Q: The target is a VOC (vicinal oxygen chelate) family protein, with this sequence: MEPRVIDLVVVYTERVEECRAFYTGIGLTFRKEQHGAGPEHFSATLGSTVFELYPAGGRPPTGRLRLGFSLPGGPGREPGRHTVTDPDGRTVDVRISA

The binder is an antibody Fv, which starts as: VH: QVQLQESGPGLVKPSETLSLTCTVSGFSVSSDDWHWVRQAPGKGLEWLGVIFIDGTTYYNTPFTSRLTISVDTSKNQFSLKLSSVTAADTAVYYCARIGLVTREHWGQGTLVTVSS VL: EIVLTQSPDFQSVTPKEKVTITCRASQSVSKHLHWYQQKPDQSPKLLIKHATTLQSGIPSRFSGSGSGTDFTLTINSLEAEDAATYYCQQLLIPPLTFGQGTKLEIK

In silico complex, binder last:
């Protein structure tokens, strides 16, 4: 039996708003959430995967991680592969279809 | 073909609200991030803020209390309101689509003069 | 906020000379720096994305280099039509600040 999907990815960061702005700028759509007494965070649904940005809250942030995102094209998007760097220094691969 | 066009009054009185609209053609306003940039006469470019695809905003620090950027999907427009204006707010105002993976587009710019 | 400092503020140049304009960021912006040309009464025109990528329709005499904090725009053999003001912009972290500009004039 193979795993079918990654259900959840959580990135802990000291730069939540800057990271939200960055990932929104590459094409992700976030909603602000808060569960119980926990911190406010941002959540994006990518197919069946949830990608979240959480405040580190005085605990160690996630640090080095490299993710690739496949995003639909459109007249406002440059098709092809893009390698960019997020505010915490992570390499992010973005593939935009034609 | 994507086109951006600013519109609004060219003259605004001090203490009033500057209000501009950017009409987006050839693309859905709900599908991207939209920026406002201004340039005072003889001065450099000043980034004002952005409204992201998810409806959230980020405003440049000097403007956080005075600036509102919003989207009207029914008219395929986004807008800028700047309250409590002074002569220092006299500038050419540009709407733009800007980004790392974005085909950039700029409006032609519109001059707004703040004068009694 | 990331401050971008351009040098020089102004330069009077002779046609066919090589011109170098620098942009220094107060902290690393990786390669997330764009260069613009602006002529009087016109919108800014994007010349270079990502520090080094020349945009379609821009003459090959324009080139960009750098990463991190230090960036350079080069015009190799200046033409009269290149008289304009040039701006750098960082796109890593809002506010997406511009440099103060560099004005080039023909002698």
């Amino acid at each position: 039996m193979e795993p079918r999907v990654i259900d959840l990815v959580v990135v802990y960061t000291e730069r939540v708003e800057e990271c939200r702005a960055f990932y929104t700028g590459i094409g992700l759509t976030f909603r602000k959430e808060q569960h119980g007494a926990g911190p406010e965070h941002f959540s994006a649904t990518l197919g069946s995967t949830v990608f979240e940005l959480y405040p580190a809250g005085g605990r160690p942030p996630t640090g080095r991680l490299r993710l690739g995102f496949s995003l639909p094209g459109g007249p406002g998007r440059e098709p092809g592969r893009h390698t960019v760097t997020d505010p915490d220094g992570r390499t992010v691969d973005v593939r935009i279809s034609a | 073909q994507v086109q951006l066009q600013e519109s609004g009054p060219g003259l605004v009185k001090p203490s009033e609200t500057l209000s501009l609209t950017c009409t987006v053609s050839g693309f859905s306003v709900s599908s991207d991030d939209w920026h406002w940039v201004r340039q005072a006469p003889g001065k450099g470019l000043e980034w004002l803020g952005v409204i992201f695809i998810d409806g959230t905003t980020y405003y440049n620090t000097p403007f956080t209390s005075r600036l509102t950027i919003s989207v009207d999907t029914s008219k395929n427009q986004f807008s800028l309101k700047l309250s409590s204006v002074t002569a220092a707010d006299t500038a050419v105002y540009y709407c733009a689509r800007i980004g790392l993976v974005t085909r950039e587009h700029w409006g032609q710019g519109t001059l707004v003069t703040v004068s009694s | 906020e990331i401050v971008l400092t351009q040098s020089p503020d102004f330069q009077s140049v002779t046609p066919k000379e090589k011109v170098t304009i620098t942009c220094r960021a107060s902290q690393s912006v990786s390669k997330h720096l764009h260069w613009y040309q602006q002529k009087p009464d016109q919108s800014p025109k994007l010349l270079i994305k990502h520090a080094t990528t020349l945009q379609s329709g821009i003459p090959s005499r324009f080139s960009g280099s750098g990463s991190g904090t230090d960036f350079t725009l080069t015009i190799n053999s200046l033409e009269a039509e290149d008289a304009a003001t040039y701006y750098c912009q960082q796109l890593l972290i809002p506010p997406l600040t511009f440099g103060q500009g560099t004005k080039l004039e023909i002698k």

Where does it sit?

A: It covers a helical stretch around Ala21 to Ile26, a loop from Pro75 to Pro79, and a strand from His82 to Asp86. All structures and outcomes here are computed predictions, and real binding may differ. Numbering is sequential along each chain, and residues without a chain label are the target's. Each candidate is built on and compared with the reference, the best design so far.

Q: What does heavy-chain V101E with light-chain H32T do?

A: The valine, in CDR-H3, lies against Ile26, His82 and Ile96 and shares a backbone hydrogen bond with Glu78. The CDR-L1 histidine touches Val84 and bonds to Thr85's backbone. This candidate scores far below the start and cannot be placed reliably. Burying a charge among hydrophobic residues may be responsible, though neither mutation is isolated.

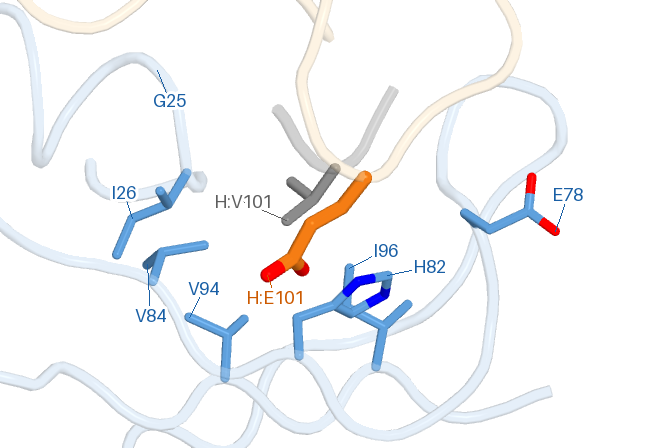
Heavy-chain V101E overlaid on the reference pose, old side chain gray and new orange, with target residues including Ile26, His82 and Ile96 blue. Here and below, any dashes link polar atoms that lie close in one sampled model; a bond that most other predictions lack is treated as absent in the text.

Q: What about heavy-chain F52W/V101D?

A: Besides that valine, this replaces a CDR-H2 phenylalanine resting on Ala21 and Thr24. It ranks far worse, with no dependable pose. A carboxylate probably suits the valine's niche poorly, and the larger ring could also interfere.

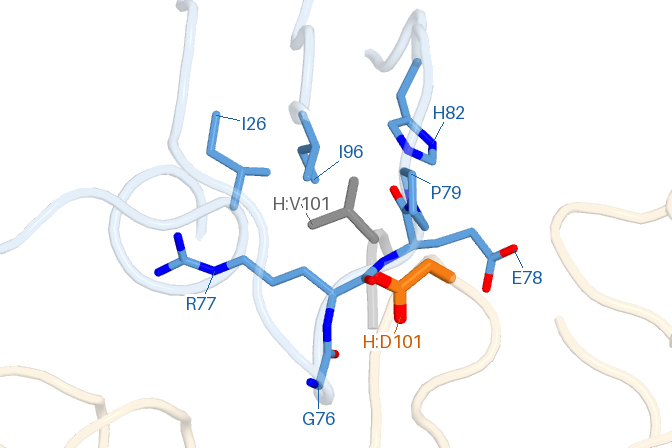
Heavy-chain V101D overlaid on the reference pose near Ile26, His82 and Ile96.

Q: And heavy-chain T102H?

A: This CDR-H3 threonine only grazes Gly76. The modelled interface improves, making this the reference. The histidine lies against Arg77 and hydrogen-bonds to it, while heavy-chain Asp32 and Asp33 gain salt bridges to the same arginine. Heavy-chain Tyr58 reaches Ala21, though heavy-chain Asp54 loses its bridge to Arg20. Surrounding Arg77 with complementary partners probably explains the gain.

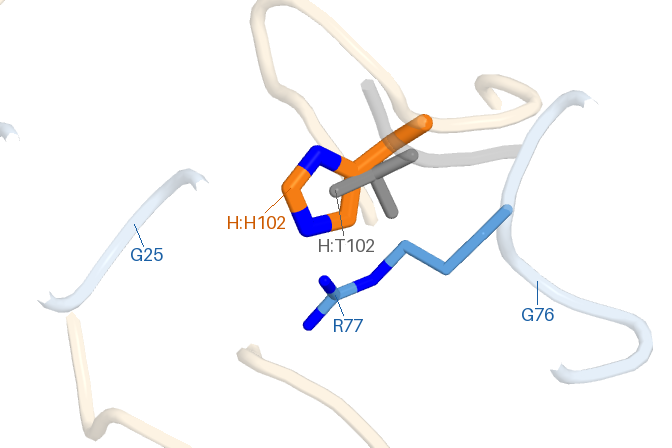
Heavy-chain T102H with Gly25, Gly76 and Arg77.

Q: How does heavy-chain D32K/D54L with light-chain S30Q fare?

A: The aspartates contact Arg77 and Thr29 respectively, and the CDR-L1 serine hydrogen-bonds to Thr85. The combination is predicted to weaken binding greatly, and its placement is uncertain. Lysine facing the positive Arg77 is one plausible cause.

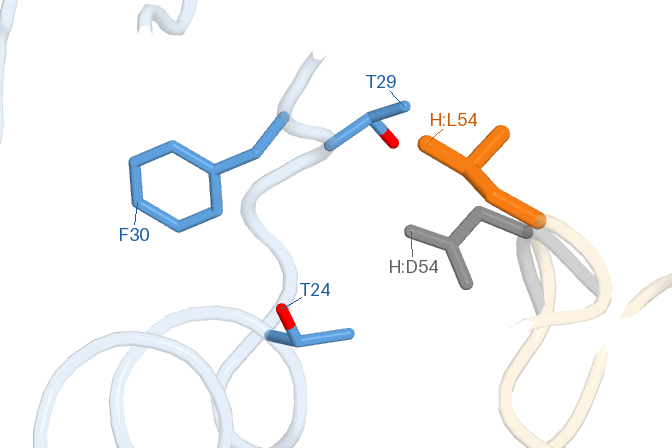
Heavy-chain D54L overlaid on the reference pose near Thr24, Thr29 and Phe30.

Q: What of heavy-chain F27K with light-chain L92N/P94W?

A: The CDR-H1 phenylalanine covers Pro75 and Gly76. In CDR-L3, the leucine meets Asp86 and Pro87, and the proline meets Ala21. This scores below the reference. Tryptophan reaches Ala21 and Phe22, but lysine and asparagine only brush the target, so lost packing may outweigh the additions.

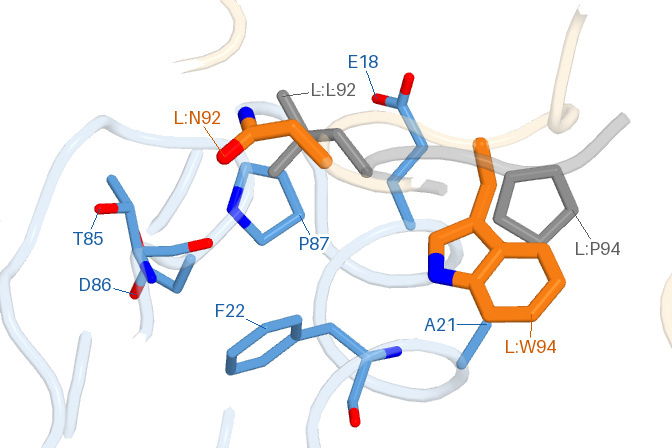
Light-chain L92N/P94W with Ala21, Phe22, Asp86 and Pro87.

Q: And heavy-chain L100H with light-chain L92F?

A: The first leucine, in CDR-H3, sits against Phe22 and Val84, the second against Asp86 and Pro87. The modelled interface deteriorates sharply. Both replacements keep those neighbours, so local contacts don't explain it. Histidine may be too polar for this patch, and heavy-chain Asp33 also loses its bridge to Arg77.

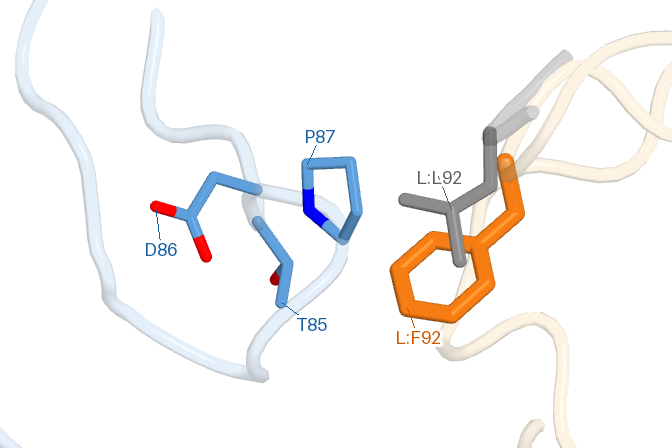
Light-chain L92F with Thr85, Asp86 and Pro87.

Q: What does light-chain S30G do?

A: This serine touches Thr85 and hydrogen-bonds to it. Its replacement is predicted to be harmful. Glycine makes no lasting contact, and apparently nothing here compensates for the missing bond.

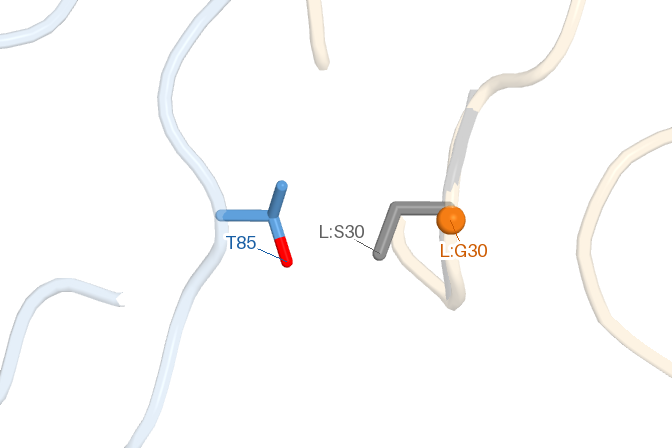
Light-chain S30G beside Thr85.

Q: How about heavy-chain D33Y/F52Q?

A: The CDR-H1 aspartate pairs with Arg77, and the phenylalanine covers Ala21, Thr24 and Gly25. The candidate ranks far worse and finds no convincing pose. Losing the charge pair, the ring against the helix, or both could account for that.

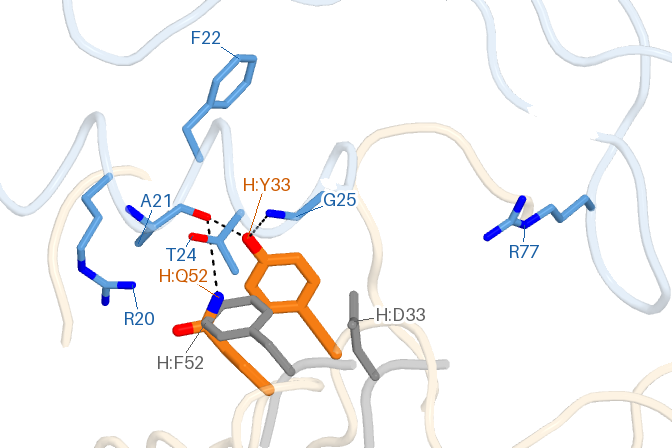
Heavy-chain D33Y/F52Q with Ala21, Thr24, Gly25 and Arg77.

Q: And heavy-chain F27D with light-chain K31N/P94Y?

A: The phenylalanine contacts Pro75 and Gly76, the proline contacts Ala21, and the CDR-L1 lysine has no consistent partner. This scores above the reference and replaces it. Aspartate keeps Pro75, tyrosine keeps Ala21 and asparagine stays unengaged, so the contacts leave the gain unexplained.

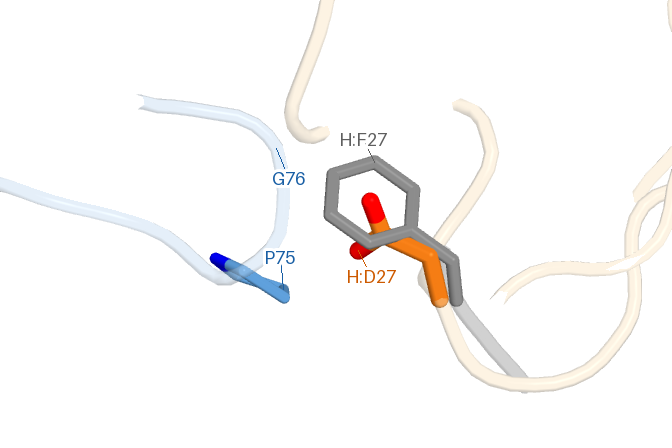
Heavy-chain F27D with Pro75 and Gly76.

Q: What happens with heavy-chain V101A and light-chain Y94R?

A: The valine touches His82 and bonds to Glu78 through the backbone, while the tyrosine rests on Ala21. Binding is predicted to weaken greatly, with no reliable placement. Alanine may underfill the niche, and arginine may suit the nonpolar Ala21 poorly.

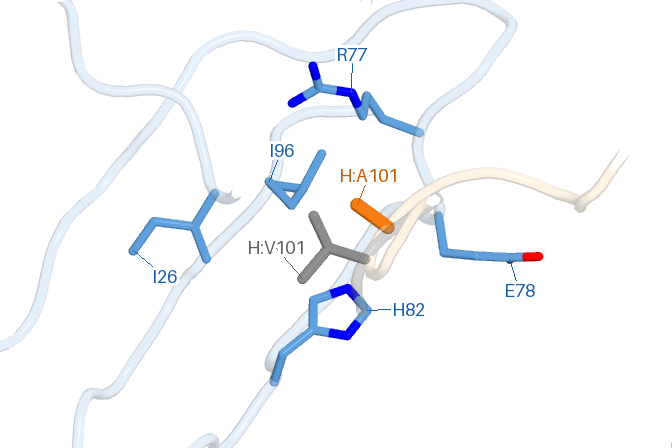
Heavy-chain V101A overlaid on the reference pose near Ile26, Glu78 and His82.

Q: What about heavy-chain D33G/R103Y with light-chain S30D?

A: The aspartate pairs with Arg77 and the serine with Thr85. The CDR-H3 arginine lies along Gly76 and Glu78, sharing a backbone bond with the former. This scores far below the reference, its pose unresolved. Removing charges that complement the target loop is a likely contributor.

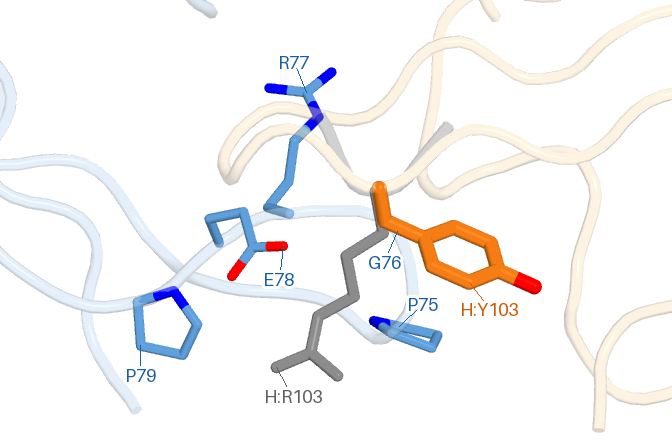
Heavy-chain R103Y overlaid on the reference pose near Gly76, Arg77 and Glu78.

Q: And heavy-chain H102E/R103Q?

A: The histidine holds Arg77, and the arginine meets Gly76 and Glu78. The pair of mutations is predicted to be very harmful, leaving no trustworthy pose. Although glutamate could pair with Arg77, it may bring too much negative charge near Glu78 and the binder's aspartates.

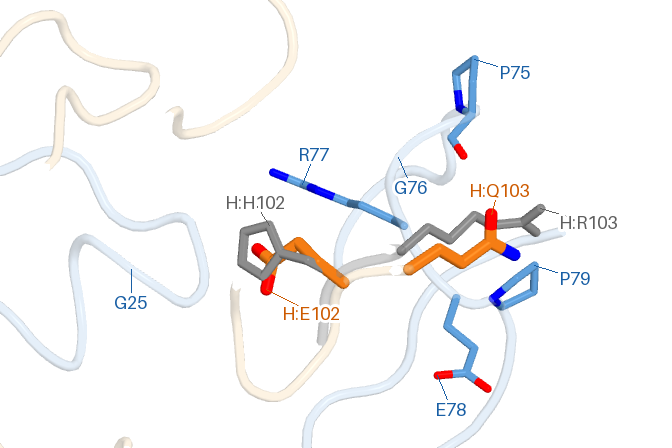
Heavy-chain H102E/R103Q with Gly76, Arg77 and Glu78.

Q: How does heavy-chain D27T with light-chain S30R/L92G fare?

A: The aspartate touches Pro75, the serine Thr85, and the leucine Asp86 and Pro87. It ranks about level, so the reference stays. Threonine and glycine only skim the target, while arginine lies on Thr85 and bonds to Gly89's backbone. With new bonds elsewhere to Arg15 and Arg20, gains and losses may cancel.

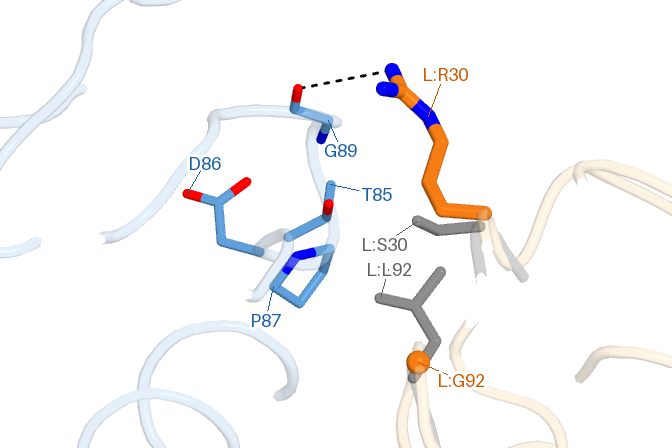
Light-chain S30R/L92G with Thr85, Pro87 and Gly89.

Q: What about light-chain S30G/H32N?

A: Both original residues hydrogen-bond to Thr85, and the histidine also touches Val84. The candidate ranks better and becomes the reference. Glycine hardly reaches Thr85, but asparagine keeps the bond to its backbone, and light-chain Asn31 now bonds to Thr83 and Thr85. Since S30G alone is harmful in an earlier background, H32N probably supplies the benefit, perhaps with glycine letting the loop settle along the strand.

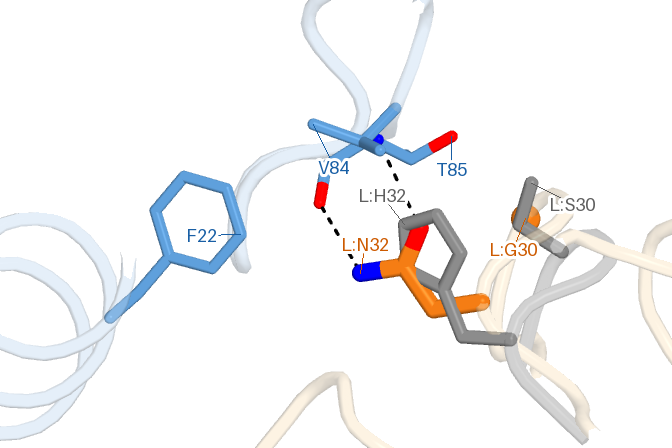
Light-chain S30G/H32N with Phe22, Val84 and Thr85.

Q: And heavy-chain D27I/L100I with light-chain N32F?

A: The aspartate meets Pro75, the leucine meets Phe22 and Val84, and the asparagine bonds to Thr85's backbone. This scores far below the reference, without a settled pose. Phenylalanine's side chain cannot make that bond, and isoleucine's branching may fit badly, but their effects cannot be separated.

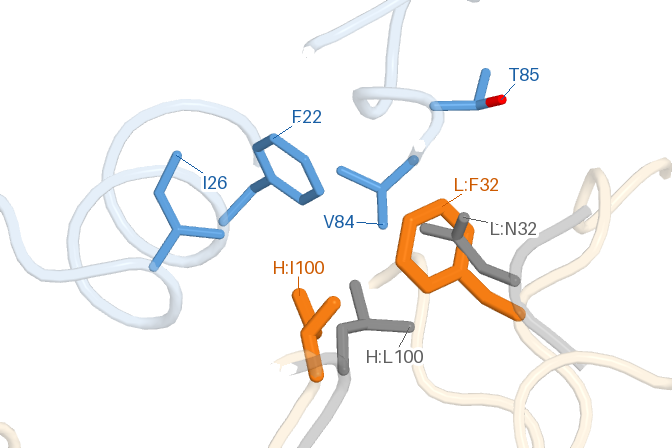
Heavy-chain L100I and light-chain N32F with Phe22, Val84 and Thr85.

Q: Which design comes out best overall?

A: The one carrying heavy-chain F27D/T102H and light-chain S30G/K31N/H32N/P94Y. It ranks far better than the start, with a confidently predicted interface. Its sequence is: VH: QVQLQESGPGLVKPSETLSLTCTVSGDSVSSDDWHWVRQAPGKGLEWLGVIFIDGTTYYNTPFTSRLTISVDTSKNQFSLKLSSVTAADTAVYYCARIGLVHREHWGQGTLVTVSS VL: EIVLTQSPDFQSVTPKEKVTITCRASQSVGNNLHWYQQKPDQSPKLLIKHATTLQSGIPSRFSGSGSGTDFTLTINSLEAEDAATYYCQQLLIYPLTFGQGTKLEIK

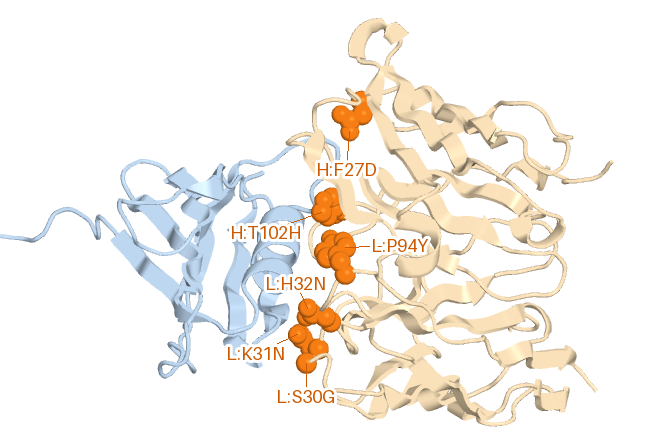
The final complex, target pale blue and binder pale orange, with side chains that differ from the start as orange spheres.

Q: So what does this target want from a binder?

A: The predictions favor a hydrophobic centre, with heavy-chain Leu100 against Phe22 and Val84, and heavy-chain Val101 among Ile26, His82, Val94 and Ile96. At the loop they favor complementary polar groups: heavy-chain Asp32, Asp33 and His102 around Arg77, and heavy-chain Arg103 beside Glu78. That histidine is the only gain shown by a single mutation.

Along the strand they favor small hydrogen-bonding side chains, light-chain Asn31 and Asn32, with light-chain Leu92 packing nearby. Aromatic rings cover the helix: heavy-chain Phe52 and Tyr58, and light-chain Tyr94. Heavy-chain position 27 and light-chain position 30 look more adaptable, depending on the accompanying mutations.

The predictions argue against making the centre charged, polar or smaller, stripping away the partners of Arg77 and Glu78, or putting a nonpolar ring at light-chain position 32. Those warnings come from combined mutations, so each remains an inference.